Side-chain replacements in an antibody Fv against a DUF5678 protein

The starting design is an antibody Fv modelled against a DUF5678 domain-containing protein from the Parcubacteria group, lying across its helices and reaching a strand.

Target sequence: MSEKFIGKNIKLSLEFDRYLSKHPDTFKKIPKGACVVITVKGDDAFNRQSKILVDKTRTKTRKCIEARKEGSRWILQPSAV

Starting design: VH: QVQLVQSGAEVKKPGSSVKVSCKASGGSVSLGIISWVRQAPGQGLEWMGWILSSEDVINYAQKFQGRVIITADESSNTAYMELNSLKSEDTAVYYCAKAKADFVGLTIPTYTLRMDIWGQGTMVTVSS VL: DIVLTQTPLSLPVSLGDQASISCRSSQSLLASDGNNYLHWYLQKPGQSPKLLIYKASNRASGVPDRFSGSGSGTDFTLKISRVEAEDLGVYFCSQGHVRPPITFGAGTKLELK

Computed backbone of the complex, before any changes:
Amino acid sequence: MSEKFIGKNIKLSLEFDRYLSKHPDTFKKIPKGACVVITVKGDDAFNRQSKILVDKTRTKTRKCIEARKEGSRWILQPSAV
Amino acid sequence: QVQLVQSGAEVKKPGSSVKVSCKASGGSVSLGIISWVRQAPGQGLEWMGWILSSEDVINYAQKFQGRVIITADESSNTAYMELNSLKSEDTAVYYCAKAKADFVGLTIPTYTLRMDIWGQGTMVTVSS
Amino acid sequence: DIVLTQTPLSLPVSLGDQASISCRSSQSLLASDGNNYLHWYLQKPGQSPKLLIYKASNRASGVPDRFSGSGSGTDFTLKISRVEAEDLGVYFCSQGHVRPPITFGAGTKLELK
């Protein structure tokens, strides 16, 4: 994984965590133990690497939730990974 | 291979401020993640904060929130730590360290850091 | 915050002795990928700390094989099979989650009897 991808993914993971702390109803929609993959609208290269990384690191066959950043919003949706 | 070179020792009065620099050189160098750790004489290691300047991410230890300012200049590959309102208890060696991040697949994707490369340390003495 | 408790705080040895240092974490450091994210640093007298062992059991570059790390979850051990003079100094365990603060154990001073 490139340094550029790792840096962006750290930033986004912290942003999403802060978003969840301010939006408890959204946090409740994430099943306990769920696999979350972060994506950004309009950044296909990042999204591809993010999905590959999560797929390589999960240890169970559970489905993942996609947390997509769209501007200042976060959208939760089922992930194909 | 990456090296971190810190600015020289400083003697300060209580109530003043200090700014320590940490220049990265060698290797295929971006700053990456720079962490600041201090060690009072005869004591253990105390984490102060880290910066990922390429993404404008900074994380401060709660103890230092409001007194420490961590910055970086990517063009010079230099990170800085400024500690304000100095007290005698701030007498310590201040280290910068370049961290390596490991991805951890949890419910929320996260990372853990380990300090791979350390600067030589900067002694800051606070005395009246 | 994750508290790391090291024992002993001082470990007097003779050269050639086997040494063992314990680190206990207030929370499990075993991640979902099967790795334990506990690291060991050595600070020799008058020097900066240096990474010795990462992820519980992996030796950093240039570290002799007389150093070994083991453990899982909350209990971790650093062993030195035959202490040499260059091994003297203070050993710190550490964890580095990006959300809770980075923490260190109090240190174990390995010193001559």

Every structure and effect on binding described here is computed, not measured. H: and L: mark the antibody's heavy and light chains, unprefixed residues belong to the target, and numbering is sequential along each chain.

CDR-H3 supplies much of the interface. H:Tyr111 lies against Ile6 and Ile10 and hydrogen-bonds to Asn9, H:Ile108 meets Phe16 and Leu20, and H:Thr107 bonds to the backbone of Ala34 and Val36. CDR-H2 covers the helix around Gly7 and Lys11, while L:Arg99 forms a salt bridge with Asp17.

What happens with tyrosine in place of H:Leu106 and leucine in place of H:Tyr111? The variant is predicted to bind worse than the start. The new tyrosine reaches Cys35 and Arg58, but H:Leu111 keeps only Ile10. Losing Ile6 and the Asn9 hydrogen bond may outweigh the gain.

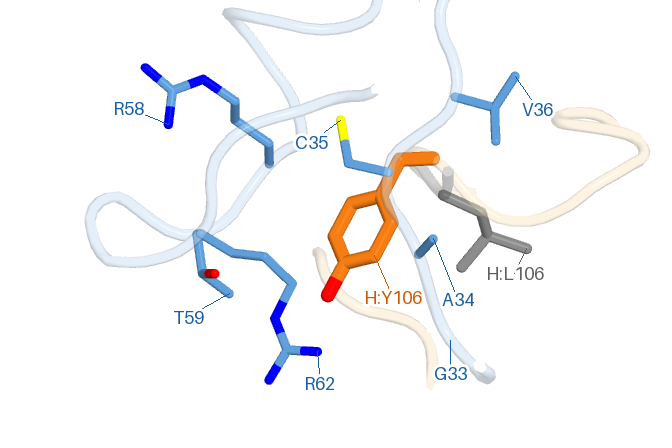
Tyrosine (orange) in place of H:Leu106 (gray, overlaid on the new pose), near target residues Cys35 and Arg58 (blue). Only one of the repeated predictions is pictured each time, with dashes for its possible hydrogen bonds; the discussion ignores those that don't recur across predictions.

How about aspartate in place of H:Ser30, leucine in place of H:Phe103 and isoleucine in place of H:Tyr111? This variant underperforms in silico. Aspartate puts a negative charge beside Glu3, where serine made a hydrogen bond. H:Leu103 trades Thr57 for Asn9, and H:Ile111 gains Leu14 but loses Ile6 and Asn9. Any of these could contribute.

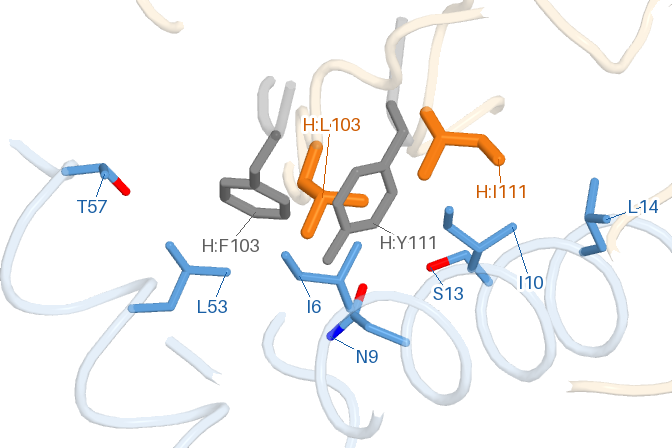
Isoleucine in place of H:Tyr111 and leucine in place of H:Phe103, near Asn9, Ile10 and Leu53.

What follows from isoleucine in place of H:Val57 and asparagine in place of H:Tyr111? The pair is predicted to be harmful. Isoleucine adds contact with Ile10, and asparagine still bonds to Asn9 but misses Ile6. This suggests that the hydrogen bond alone cannot stand in for tyrosine's ring.

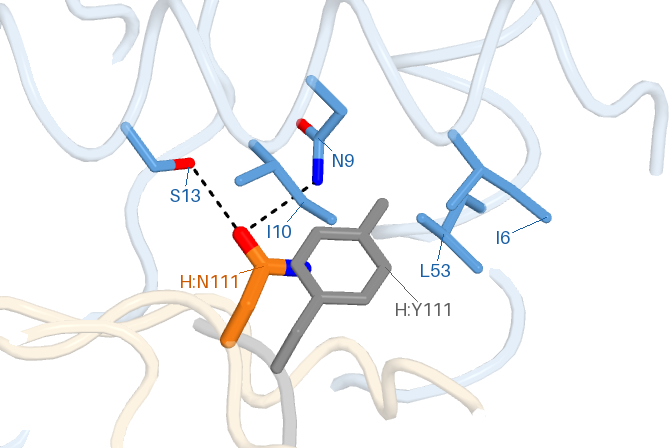
Asparagine in place of H:Tyr111, near Ile6, Asn9 and Ile10.

How do histidine in place of H:Ala101, alanine in place of H:Thr107 and valine in place of H:Pro109 fare? They give a poorer predicted binder. Histidine reaches Ile6, and valine keeps proline's contacts with Val36 and Ile38. H:Ala107 bonds to Ala34 through its backbone but no longer to Val36, possibly loosening the hold on the strand.

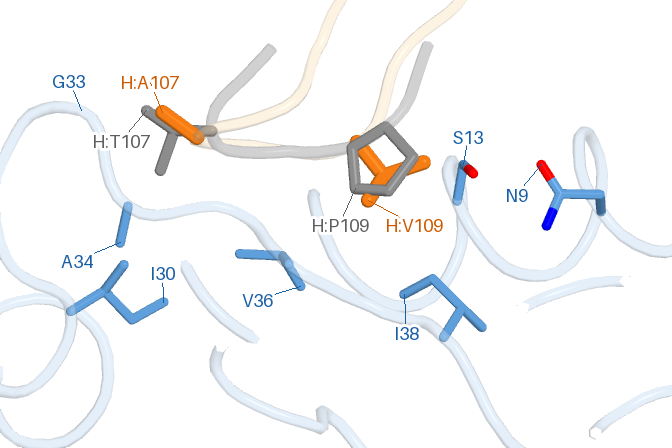
Alanine in place of H:Thr107 and valine in place of H:Pro109, near Ala34, Val36 and Ile38.

What of aspartate in place of H:Leu106, isoleucine in place of H:Thr107 and proline in place of H:Tyr111? The variant is inferior by the score. Aspartate forms a salt bridge with Arg62 and takes over the Val36 backbone bond, while isoleucine bonds to Ala34. Proline retains only Ile10 of tyrosine's partners, a plausible cost.

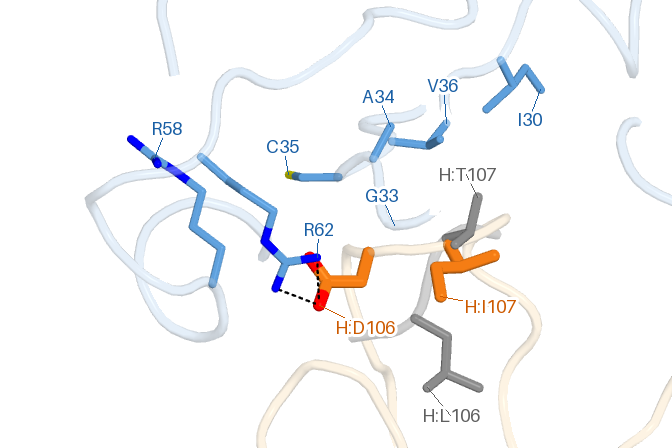
Isoleucine in place of H:Thr107 and aspartate in place of H:Leu106, near Val36 and Arg62.

What do methionine in place of H:Thr107 and isoleucine in place of H:Tyr111 do? Together they are predicted to be harmless, and the start remains the running best. The pose shifts, with methionine reaching Ile30 and isoleucine touching Met1, Ile6, Asn9 and Ile10. This wider packing may offset the lost side-chain hydrogen bonds.

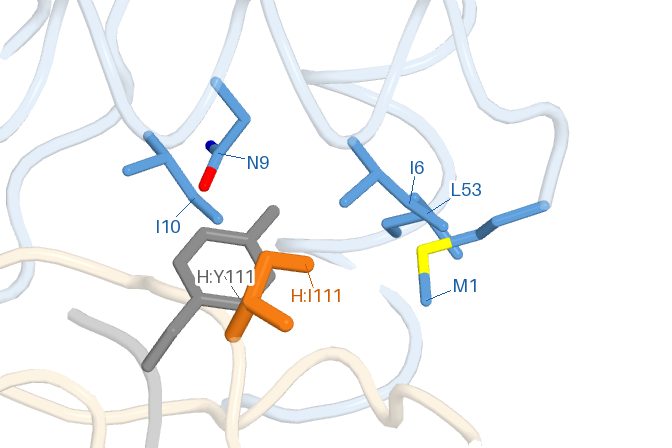
Isoleucine in place of H:Tyr111, near Met1, Ile6 and Ile10.

How does a variant with valine in place of H:Ile33, tyrosine in place of H:Glu55 and isoleucine in place of H:Thr107 compare? It is about level by the score and is not kept. Position 33 still only grazes Ile10. Tyrosine adds a hydrogen bond to the Lys4 backbone, perhaps balancing those lost with the threonine.

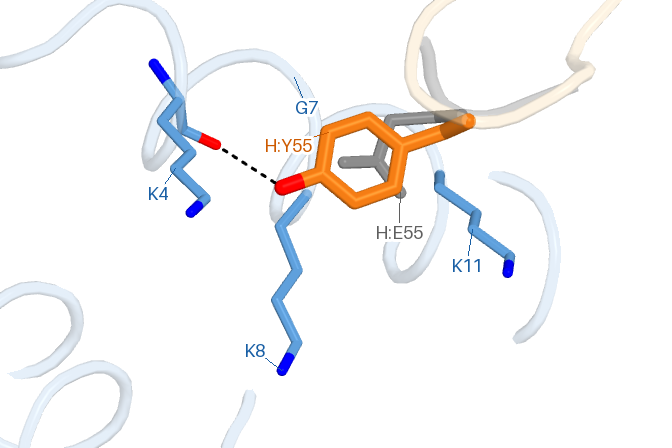
Tyrosine in place of H:Glu55, near Lys4, Lys8 and Lys11.

What comes of histidine in place of H:Ser28, glycine in place of H:Thr107 and phenylalanine in place of H:Pro109? The variant outperforms the start in silico and becomes the running best. Position 28 has no lasting target contact either way. Glycine bonds to the Ala34 backbone, and phenylalanine meets Asp17 instead of Val36 and Ile38. Glycine's flexibility may let the loop resettle, but its contribution is not isolated.

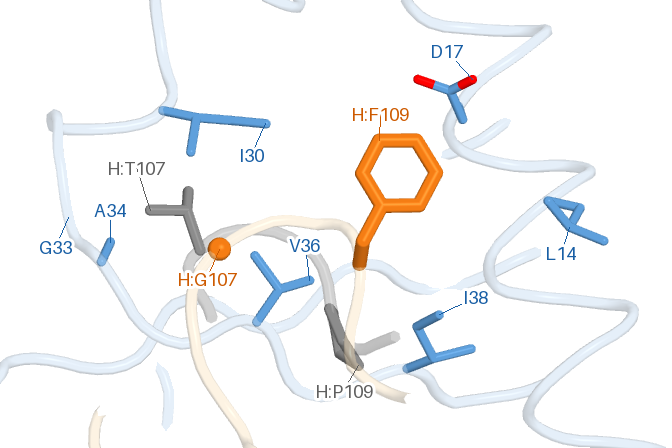
Glycine in place of H:Thr107 and phenylalanine in place of H:Pro109, near Asp17 and Ala34.

What about threonine in place of H:Val57 and valine in place of H:Thr110? The result is predicted to bind worse than the running best. Although the shapes are similar, H:Thr57 largely lets go of Lys11, and H:Val110 lacks the hydroxyl that bonded to Ser13. Where the polar group sits appears to matter.

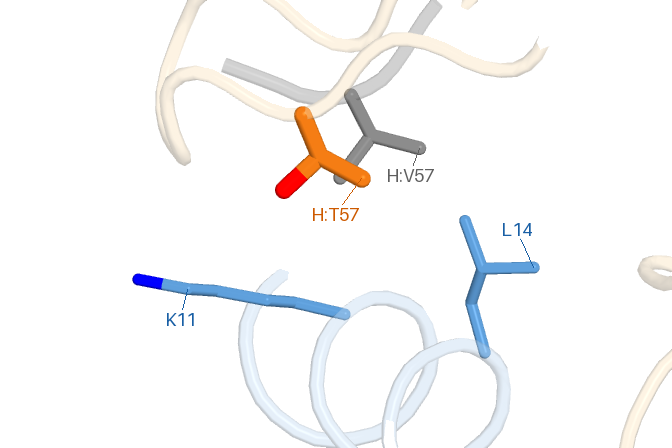
Threonine in place of H:Val57, near Lys11 and Leu14.

How do phenylalanine in place of H:Ala101 and isoleucine in place of H:Leu106 perform? They are predicted to be very harmful. The ring reaches Ile6 and Ile10, but H:Glu55 loses Lys8 and Lys11, as though the bulk disturbs the fit along the helix. H:Ile106 also gives up leucine's contact with Arg62.

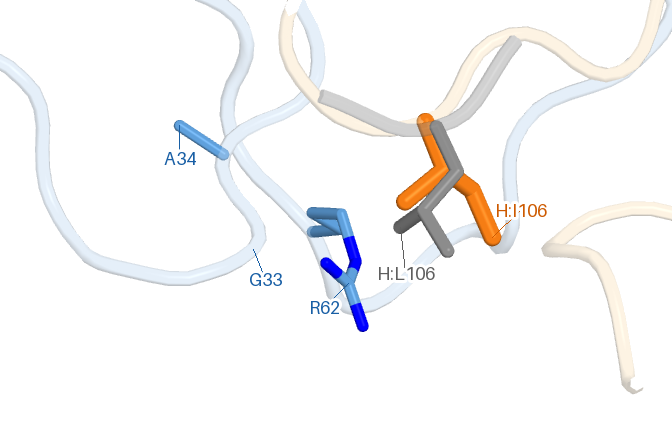
Isoleucine in place of H:Leu106, near Gly33, Ala34 and Arg62.

What results from leucine in place of H:Phe103 and isoleucine in place of L:Val98? This is a better predicted binder, and both replacements carry forward. Leucine keeps Leu53 while releasing Val54 and Thr57, and the larger L:Ile98 adds Leu14 to Ile10. That packing and a new backbone bond from H:Leu106 to Val36 may outweigh H:Tyr111 losing its bond to Asn9.

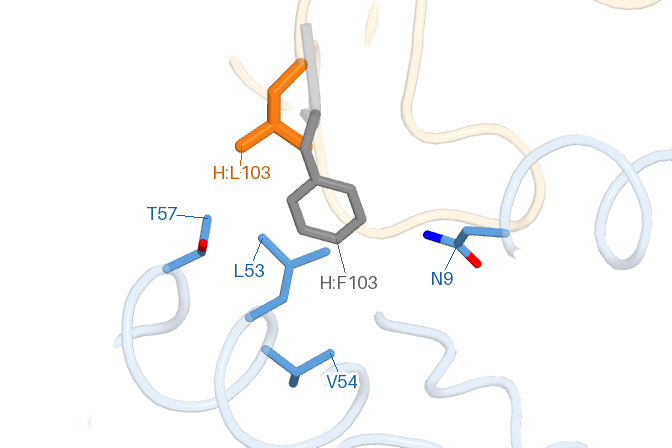
Leucine in place of H:Phe103, near Leu53, Val54 and Thr57.

What happens with proline in place of H:Leu106 and phenylalanine in place of both H:Ile108 and H:Tyr111? The variant underperforms badly in silico. The pose shifts, and proline keeps Cys35 but loses Val54, Thr57, Arg58 and the Val36 bond. H:Phe108 leaves Ser13 and Phe16 for Phe27 and Ile30, while H:Phe111 loses Met1, Ile6 and Asn9, so the damage may be shared.

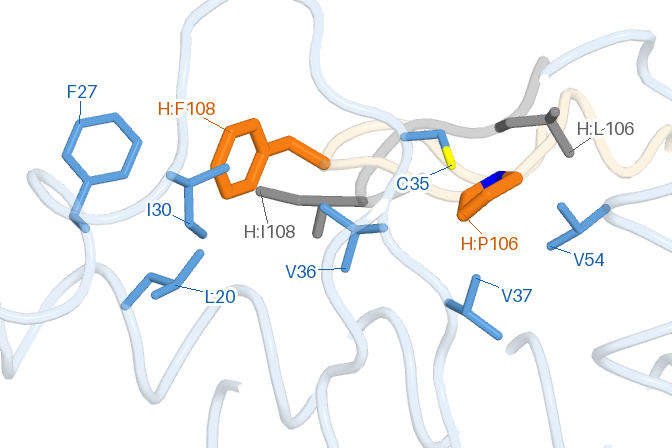
Proline in place of H:Leu106 and phenylalanine in place of H:Ile108, near Leu20, Phe27 and Cys35.

How about aspartate in place of H:Glu55 and valine in place of H:Phe109? The variant is predicted to bind far worse. Aspartate misses Lys8, and valine keeps none of the ring's contacts with Ser13, Leu14 and Asp17. H:Ile108 also loses its backbone bond to Ser13, suggesting a looser hold on the helix.

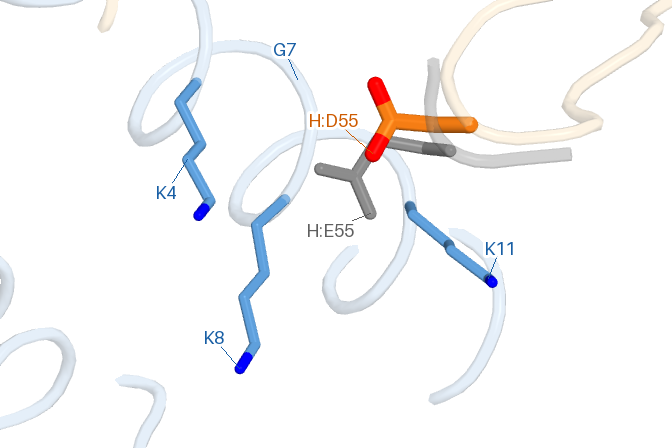
Aspartate in place of H:Glu55, near Gly7, Lys8 and Lys11.

What do proline in place of H:Phe109 and arginine in place of L:Pro100 bring? The variant is superior by the score and becomes the running best. The restored proline touches Ile38 and bonds through its backbone to Ser13, while H:Gly107 pairs with the Val36 backbone. Glycine and proline may together shape the loop to fit the strand. Arginine makes no steady contact, so any part it plays is unexplained.

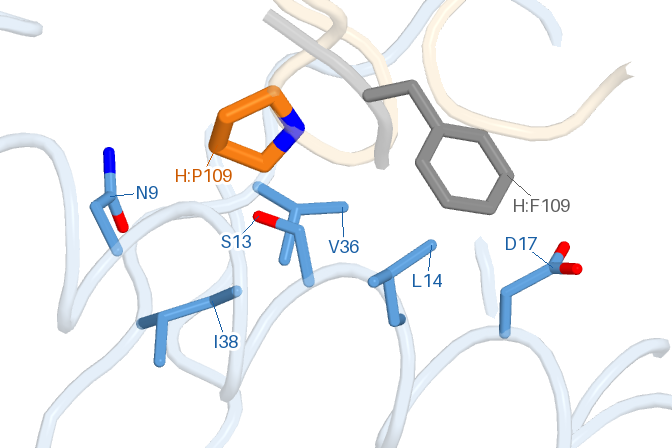
Proline in place of H:Phe109, near Ser13, Val36 and Ile38.

What follows from tyrosine in place of H:Leu52, asparagine in place of H:Ile108 and lysine in place of L:Arg99? They make a much poorer predicted binder. Tyrosine adds a bond to the Glu3 backbone, and lysine preserves the Asp17 salt bridge. The likeliest cause is the polar asparagine, which abandons the hydrophobic Phe16 and Leu20 for Val36.

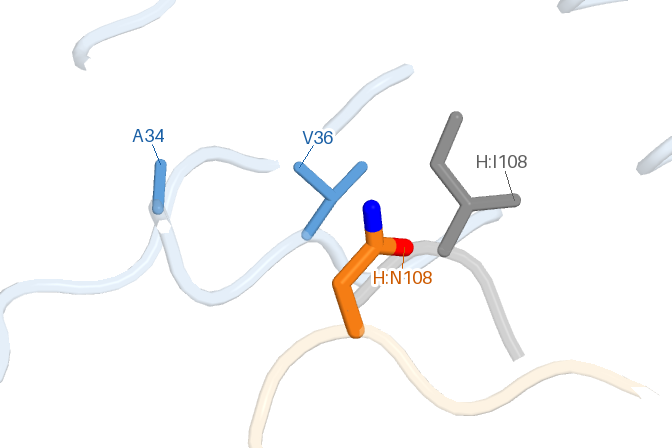
Asparagine in place of H:Ile108, with the old binder overlaid on the new pose, near Ala34 and Val36.

How do threonine in place of H:Gly107 and aspartate in place of L:Arg99 fare? The pair is far inferior by the score. Threonine bonds to Ala34 instead of Val36. Aspartate sets a negative charge beside Asp17, probably turning attraction into repulsion.

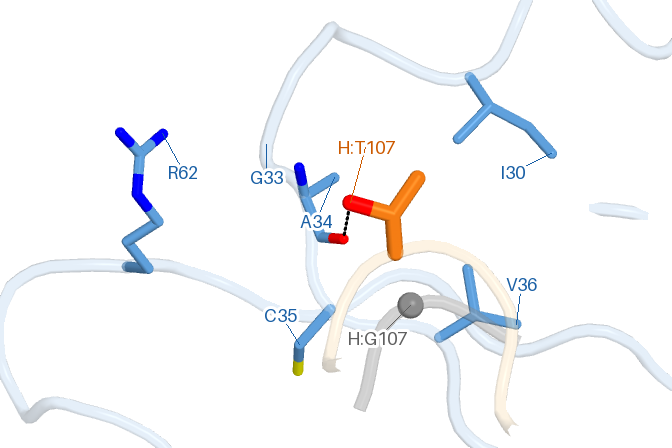
Threonine in place of H:Gly107, near Ala34 and Val36.

What of proline in place of H:Leu106 and alanine in place of L:Arg99? The combination is predicted to be harmful. Here proline keeps leucine's contacts with Val36, Thr57 and Arg58. Alanine only brushes Leu14 and cannot form the Asp17 salt bridge, which seems the more probable cost.

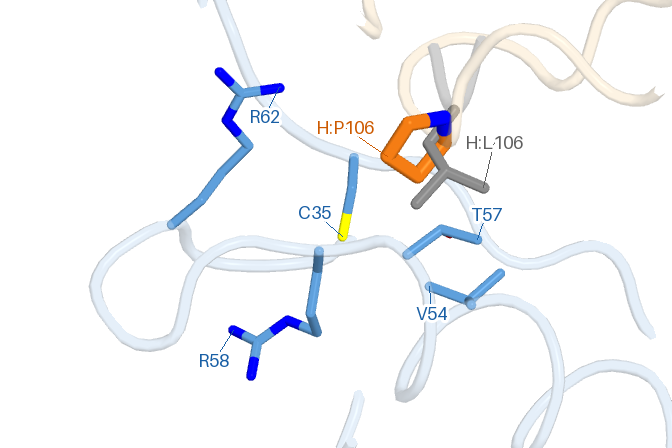
Proline in place of H:Leu106, near Thr57 and Arg58.

What comes of tyrosine in place of H:Leu103 and methionine in place of L:Ile98? The variant is predicted to bind about as well, and the running best stands. Tyrosine adds Thr57 and methionine adds Leu14, but H:Leu106 loses Val36, Thr57 and Arg58, so gains and losses may cancel.

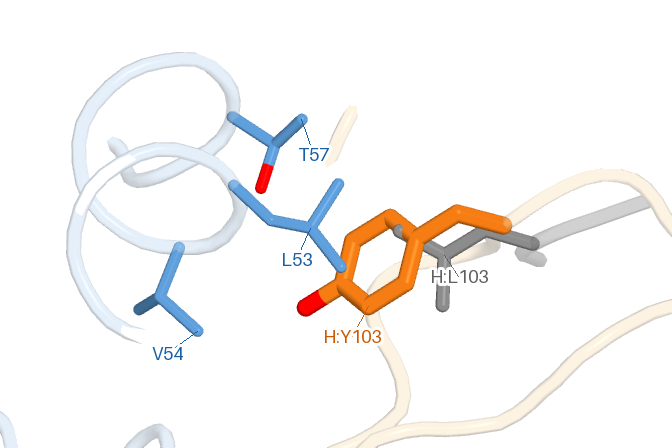
Tyrosine in place of H:Leu103, near Leu53 and Thr57.

The best design overall differs from the start by H:His28, H:Leu103, H:Gly107, L:Ile98 and L:Arg100. It is predicted to bind far better, and its interface is modelled with confidence.

Final design: VH: QVQLVQSGAEVKKPGSSVKVSCKASGGHVSLGIISWVRQAPGQGLEWMGWILSSEDVINYAQKFQGRVIITADESSNTAYMELNSLKSEDTAVYYCAKAKADLVGLGIPTYTLRMDIWGQGTMVTVSS VL: DIVLTQTPLSLPVSLGDQASISCRSSQSLLASDGNNYLHWYLQKPGQSPKLLIYKASNRASGVPDRFSGSGSGTDFTLKISRVEAEDLGVYFCSQGHIRRPITFGAGTKLELK

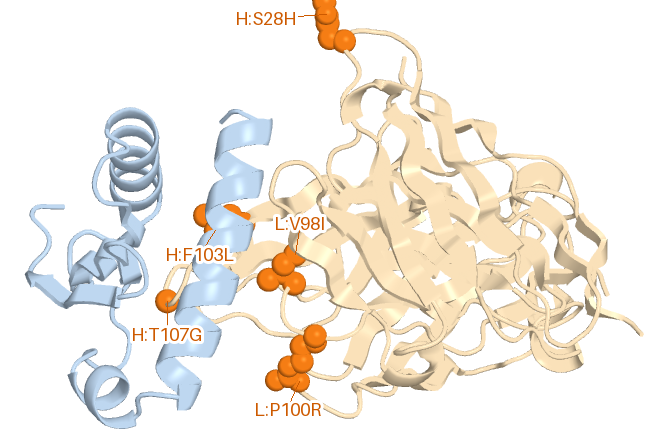
The final complex, with the target pale blue, the binder pale orange and side chains that differ from the start as orange spheres.

Against this target, the predictions favor a CDR-H3 that holds both helix and strand. H:Leu106 and a flexible H:Gly107 pair with the Val36 backbone, H:Pro109 links Ser13 and Ile38, and the aliphatic H:Ile108 covers Phe16 and Leu20. Heavy position 111 appears to need a side chain spanning Ile6, Asn9 and Ile10, as tyrosine does and isoleucine manages only in a shifted pose. The models also favor hydrophobic residues such as H:Leu103 against Leu53 and L:Ile98 against Ile10, along with complementary charges: L:Arg99 with Asp17, H:Glu55 with Lys11, H:Lys98 with Glu3 and L:Asp33 with Arg62.

They disfavor acidic residues beside Glu3 or Asp17 and, in the heavy chain, bulky rings at 101, asparagine or phenylalanine at 108, and valine at 109 or 110. Each of these preferences is inferred from replacements made in combination.